# Sequence changes in a nanobody designed against glutaredoxin

The target is glutaredoxin from Micrococcaceae.

Target sequence: MALEVTVHTKDACGECVKTKNALNLRQVPHQTIHVADDQVEKIEQLRDIAEQMGVGATMPFVQVIDTTTGEAEQWFGHRPDKIVEHITTKRSRKQS

Starting nanobody, numbered sequentially rather than by an antibody scheme: EVQLVESGGGLVQAGGSLRLSCVASGISSGLFPMAWYRQPPGNERDWVATIVSFVTAAADSVKGRFTVSRDNAKNTLYLQMNSLEPEDTATYYCWDMRRRIWGQGTLVTVSS

The predicted pose of the binder on its target:
């Protein structure tokens, strides 16, 4: 009964560090997938996702699956509001 | 206009296999979150499996037996169901999370 959290990162990414720090401080388990600069196909897929979302493809790219409901969310960038809404709040409800 | 059409359901004996398909009409990349849910007769709709761009997850009750996958070129979501049990009897629905639309469902009946 857990959230499955994945953080896609790149080299020299301060916002990736902020996101992982925020998750670590809250003791949120997550996997990290590093996107190397030479992974051209994956970088193009990330840009396509961002374009379809109407945003820039600014790393990190975060994906969350709620394994009790099946709902999923994804976003680009360091987004404390999204972390609260989709991770922190859901973990609080499940503890009650 | 986006529509989801499930197919591949039917009657199968316990231990058998089925592959469900969900074809999305309208323009969609295969990289947004989609999921399979099922509704057993007289019960609530339950989560089965979810695929997001780069990861998948499945409910504990089907893990190891069901696999969600996607063919982006065909704009089609799949559910491969192996080792079917009578408890898997349900109407199976696909769900597009971005557009928040359901398919019409496809009935799977597993007999003992």

All structures and binding outcomes here come from computation, not experiment.

## 1. P33L and T56K

After P33L and T56K, the modelled interface is more stable than that of the starting nanobody, and this variant becomes the parent sequence. In CDR1, Leu33 rests against target Ala72 and Gln74, as proline did. In CDR2, Lys56 only grazes target Glu4 and Ile65, like the threonine before it. Nearby, binder Val52, Ser53 and Phe54 gain contacts with target Gln74, Phe61 and Gln63, respectively. CDR2 may therefore sit more snugly, although neither change can be credited alone.

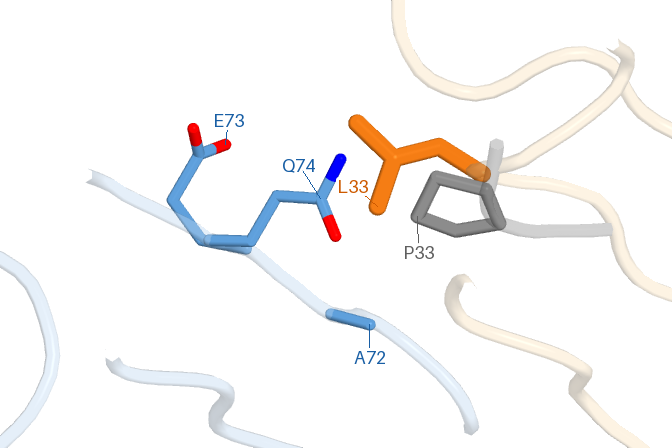
P33L beside target Ala72, Glu73 and Gln74, with the old side chain in gray, the new one in orange and target residues in blue. Dashes in these pictures mark polar contacts in a single prediction; only those that persist from model to model count as bonds in the text.

## 2. F32Y and F54Y

The predicted outcome of F32Y with F54Y is a loss of affinity, so the parent sequence stays. Tyr32 in CDR1 extends its contacts along a target helix and hydrogen-bonds to Asp48 there. In CDR2, Phe54 occupies a pocket formed by target His8, Lys42, Gln45, Leu46, Ile49, Phe61 and Gln63, whereas Tyr54 reaches only Lys42 and His8, hydrogen-bonding to the latter. The new polar bonds apparently do not repay the lost nonpolar contact.

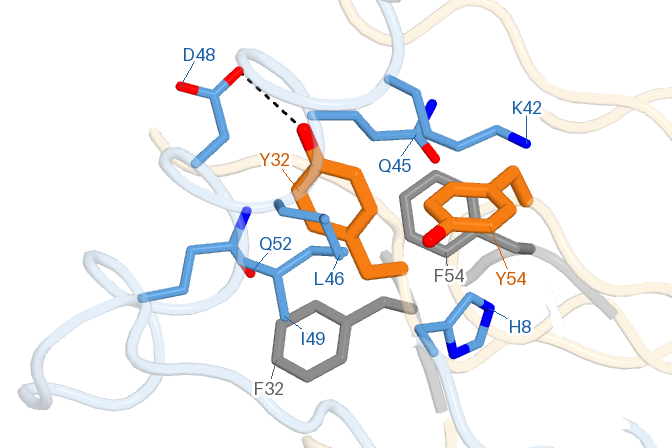
F54Y and F32Y with target His8, Lys42, Asp48, Ile49 and Gln52.

## 3. V52A

The V52A variant is predicted to bind the target better and becomes the parent sequence. Val52 in CDR2 contacts target Gln63, Ile65, Ala72 and Gln74, and its backbone hydrogen-bonds to Gln63. Alanine only brushes Gln63 and Gln74, while binder Ser53 gains contact with target Ile49. A smaller side chain may relieve crowding, but the contacts alone do not explain the gain.

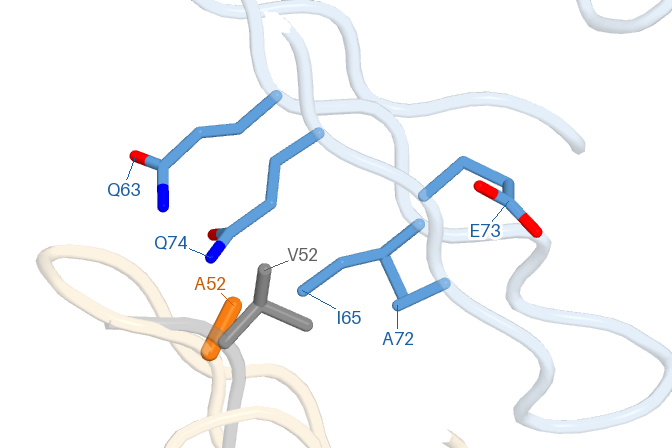
V52A with target Gln63, Ile65, Ala72 and Gln74.

## 4. S29G

For the S29G variant, computed binding is about the same, and the change is not kept. Ser29 in CDR1 lies against target Gln52, which glycine hardly reaches. Small gains at binder Ala52 accompany small losses at Ser53 and Phe54. The side chain at position 29 seems to contribute little.

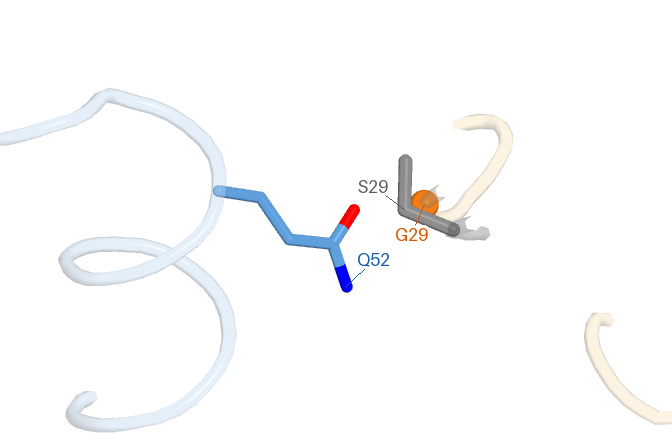
S29G beside target Gln52.

## 5. G30S and S53G

The interface after G30S and S53G is predicted to be less stable, and both changes are dropped. Ser30 in CDR1 adds a hydrogen bond to target Gln52. In CDR2, however, Gly53 gives up serine's hydrogen bond to target Gln74 and its contacts with Ile49 and Phe61. That loss, perhaps with added loop flexibility, is the likelier cause, though the changes are not tested separately.

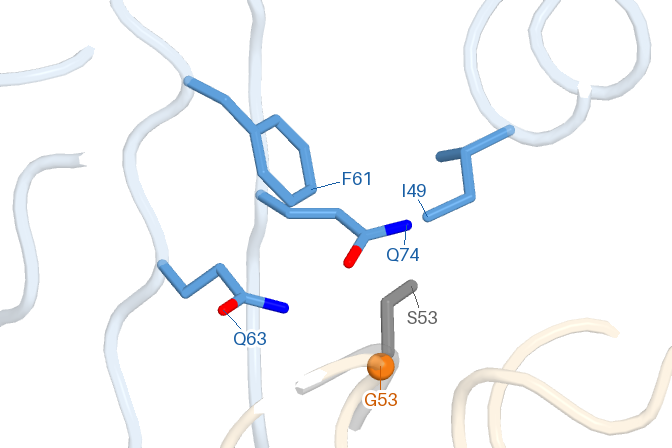
S53G with target Ile49, Phe61, Gln63 and Gln74.

## 6. F54E

F54E gives a predicted loss of affinity and is not carried forward. Glu54 forms a salt bridge with target Lys42 but loses the rest of the pocket held by phenylalanine. Its binder neighbours Ser53 and Val55 also lose nonpolar contacts. A carboxylate is costly to bury and probably cannot replace an aromatic ring against target Leu46, Ile49 and Phe61.

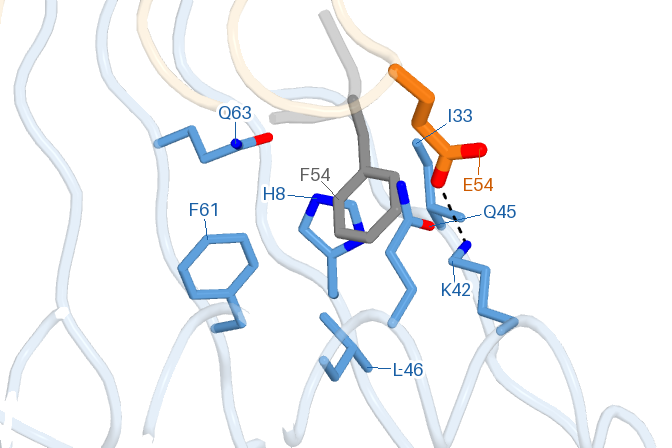
F54E with target His8, Lys42, Leu46 and Phe61.

## 7. L33F and F54Y

The variant carrying L33F and F54Y is expected to bind far worse, and the parent sequence stands. Binder Phe33 keeps leucine's partners and adds target Glu73. Binder Tyr54 hydrogen-bonds to target Gln45 and the Lys42 backbone but leaves Leu46, Ile49, Phe61 and Gln63. Binder Thr50 and Ser53 lose nonpolar contacts too. Poorer filling of the pocket is a plausible cause, although the bulk of Phe33 may contribute.

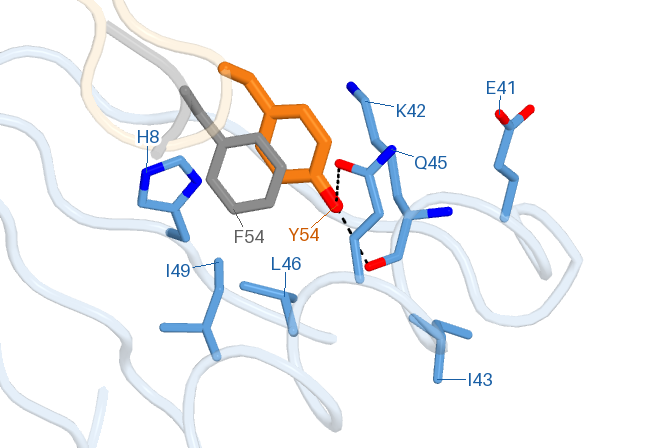
F54Y with target His8, Lys42, Gln45, Leu46 and Ile49.

## 8. T50H

For the T50H variant, modelled binding is much weaker, and threonine is retained. Thr50 in CDR2 touches target Ile65 and hydrogen-bonds to the backbone of Gly70. Histidine keeps the Ile65 contact but loses the bond, and the nanobody shifts on the target. Framework Trp47 separates from target Thr69 and Gly70, while framework Tyr37 trades its bond to the Thr69 backbone for bonds to the Thr67 and Gly70 backbones. The imidazole ring is probably too large for the original arrangement.

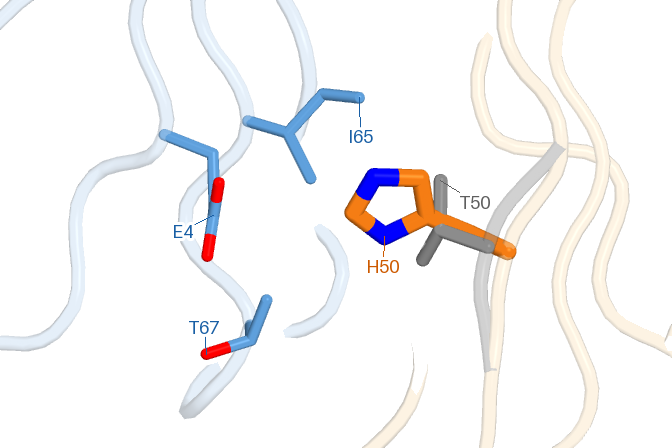
T50H near target Glu4, Ile65 and Thr67, with the old binder overlaid on the new pose.

## 9. G30K

After G30K, the computed interface is about as stable as before, and the parent sequence is unchanged. Gly30 in CDR1 only skims target Gln52, whereas lysine lies against it and forms a salt bridge with target Asp48. Exposed ion pairs often yield little because water competes for both charges, which may be the case here.

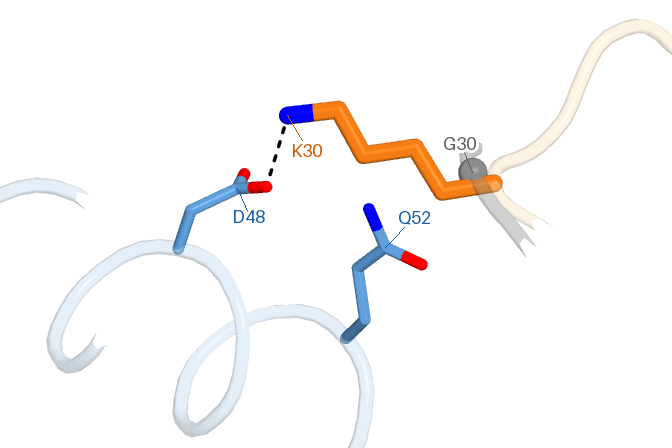
G30K with target Asp48 and Gln52.

## 10. S29H and V55L

The prediction for S29H with V55L is essentially no change in affinity, and neither is kept. Binder His29 meets target Gln52, as serine does. In CDR2, Leu55 retains valine's contacts with target Gln63 and Ile65 and exchanges Thr6 for Glu4. Both replacements appear to do much the same job as the original residues.

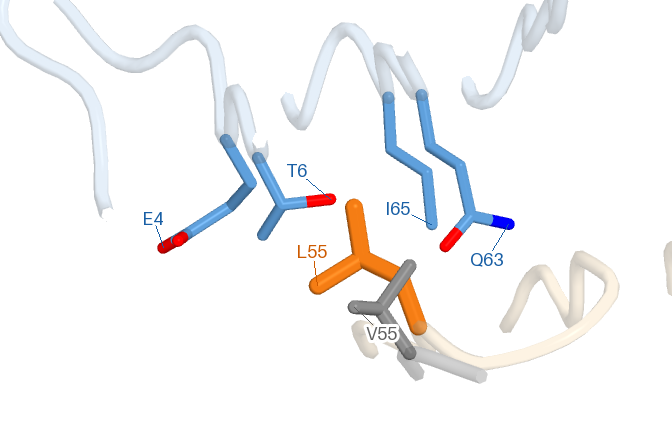
V55L with target Glu4, Thr6, Gln63 and Ile65.

## 11. F54Y

The variant with F54Y alone is predicted to bind far worse and is discarded. Binder Tyr54 retains target His8, Lys42 and Ile49 but loses Gln45, Leu46, Phe61 and Gln63. Binder Ser53 and Val55 also part from target Phe61 and Ile65, respectively. The only chemical difference is a hydroxyl group, which suggests that the pocket poorly accommodates its extra length or polarity.

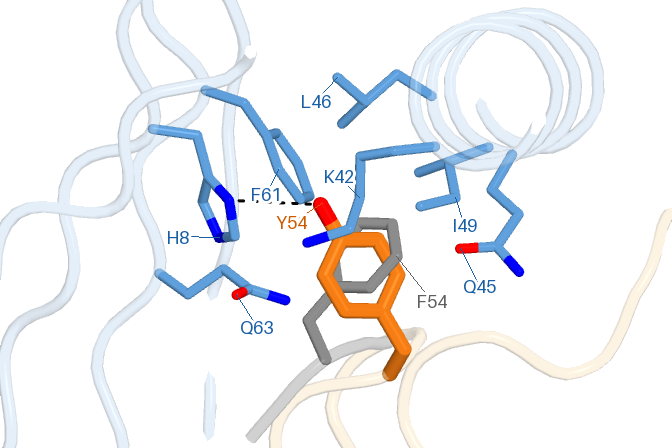
F54Y with target His8, Lys42, Gln45, Leu46, Ile49, Phe61 and Gln63.

## 12. S53Q and F54Y

With S53Q and F54Y together, computed binding is much weaker, and the parent sequence remains. Binder Gln53 keeps target Ile49 but loses Phe61 and the hydrogen bond to Gln74. Here binder Tyr54 holds most of the pocket contacts and hydrogen-bonds to target Gln45. Burying the hydroxyl may be costly even when the ring stays in place, though this variant cannot separate that cost from the loss of serine.

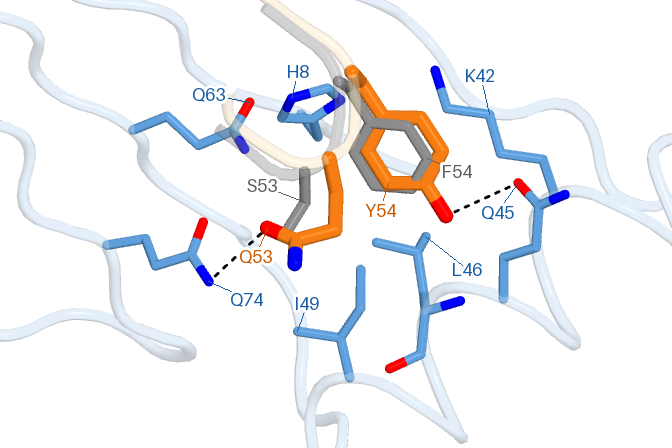
F54Y and S53Q with target His8, Gln45, Ile49 and Gln74.

## 13. S53L

The modelled interface after S53L is less stable, so serine stays. Leucine adds contacts with target Gln45 and Leu46, but its side chain cannot hydrogen-bond to Gln74. Meanwhile, binder Phe54 loses target Ile49, Phe61 and Gln63. The larger residue seems to sacrifice a polar anchor while competing with its neighbour for the pocket.

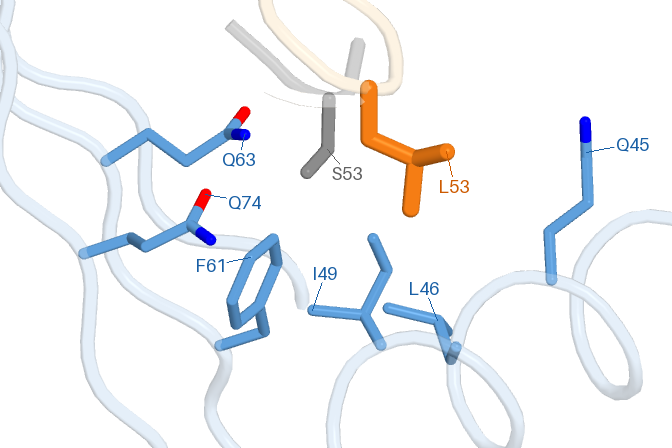
S53L with target Gln45, Leu46, Ile49, Phe61 and Gln74.

## 14. S29Y and R98Q

S29Y with R98Q leaves predicted affinity about the same, and the pair is not adopted. Binder Tyr29 maintains serine's contact with target Gln52. In CDR3, Arg98 hydrogen-bonds to the backbone of that same residue, whereas Gln98 finds no consistent partner. The arginine bond thus appears dispensable, unless the tyrosine compensates for it.

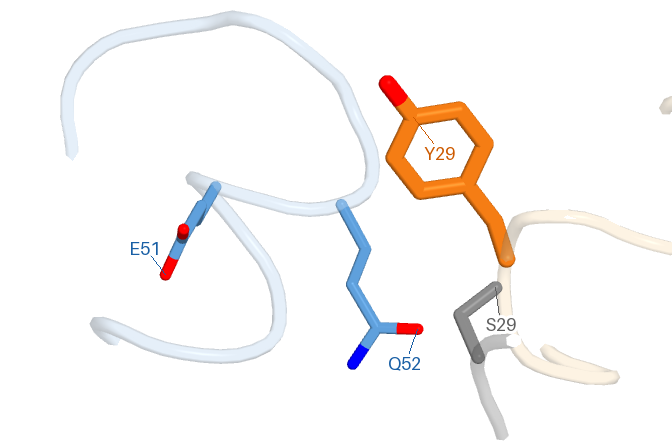
S29Y beside target Glu51 and Gln52.

## 15. F32L and A57S

The variant carrying F32L and A57S is expected to bind better and becomes the parent sequence. In CDR1, Leu32 keeps target Gln52 and exchanges phenylalanine's contacts with Met53 and Gln74 for Ile49. In CDR2, Ser57 preserves alanine's contact with target Ile65 and adds a hydrogen bond to Glu4. The gain could come from the aliphatic contact, the hydroxyl's bond to the acidic residue, or both.

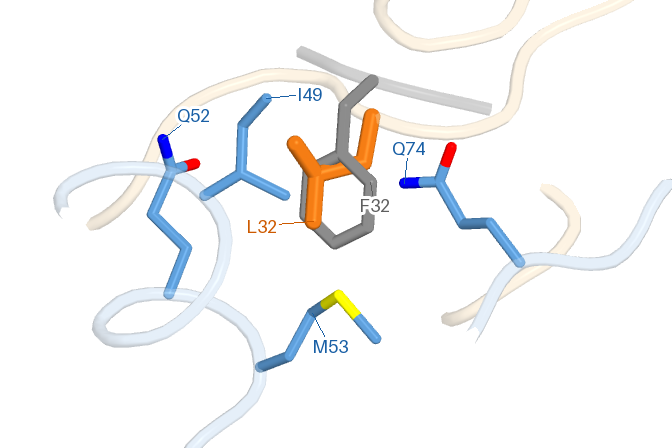
F32L with target Ile49, Gln52, Met53 and Gln74.

## 16. V55Y

For the V55Y variant, predicted binding is far weaker, and valine is retained. Binder Val55 sits against target Thr6, Gln63 and Ile65. Of these, tyrosine keeps only Ile65, and it hydrogen-bonds to target Glu4, while binder Ser57 loses both Glu4 and Ile65. The ring is probably too bulky for this strand surface and displaces the serine.

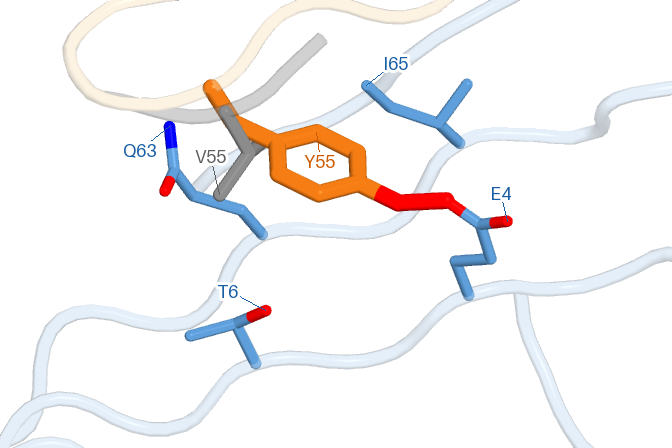
V55Y with target Glu4, Thr6, Gln63 and Ile65.

## 17. L33N and S57T

After L33N and S57T, the computed interface is less stable, and neither change is kept. Binder Asn33 still touches target Ala72 but replaces leucine's packing against Gln74 with a hydrogen bond. Binder Thr57 keeps serine's interactions and adds contact with target Glu4, and binder Ser29 gains a hydrogen bond to target Gln52. These contacts do not explain the decline, although the cost of stripping water from asparagine is one possibility.

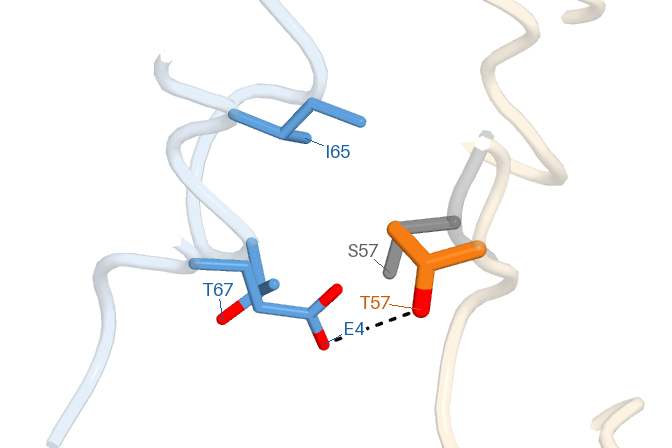
S57T with target Glu4, Ile65 and Thr67.

## Final design and what the predictions favor

The best design is variant 15, which carries F32L, P33L, V52A, T56K and A57S. It is predicted to bind far better than the starting nanobody, and its interface is modelled with confidence.

Final sequence: EVQLVESGGGLVQAGGSLRLSCVASGISSGLLLMAWYRQPPGNERDWVATIASFVKSAADSVKGRFTVSRDNAKNTLYLQMNSLEPEDTATYYCWDMRRRIWGQGTLVTVSS

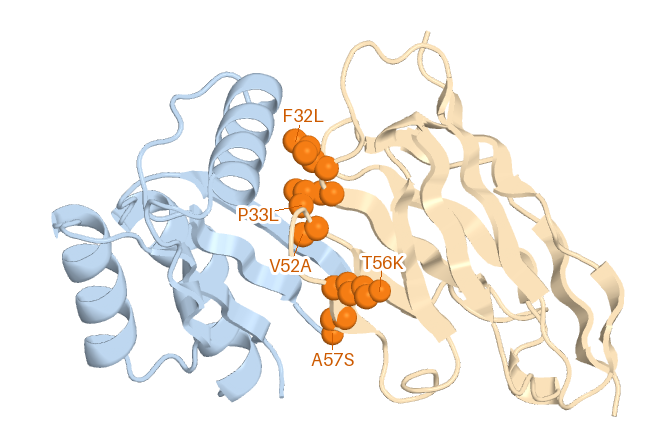
The final complex, with the target in pale blue, the binder in pale orange and side chains that differ from the start as orange spheres.

The predictions favor a binder anchored through CDR2. Position 54 does best with phenylalanine in the pocket around target Leu46, Ile49 and Phe61. Beside it, a small serine at 53 bonds to target Gln74 without crowding the ring. Threonine at 50 holds the target Gly70 backbone, with framework Tyr37 and Trp47 on the adjoining loop, and an aliphatic residue such as valine at 55 covers target Ile65. Alanine is preferred to valine at 52. Leucines at 32 and 33 and serine at 57 belong to improved variants, but the evidence for each comes from paired changes.

The models disfavor tyrosine or glutamate at binder position 54, histidine at 50, leucine at 53 and tyrosine at 55. Changes at binder positions 29, 30 and 98, near target Gln52, show no clear benefit. Overall, predicted binding favors closely fitted nonpolar contacts supported by small hydrogen-bonding side chains, and a new polar bond does not make up for disturbing that fit.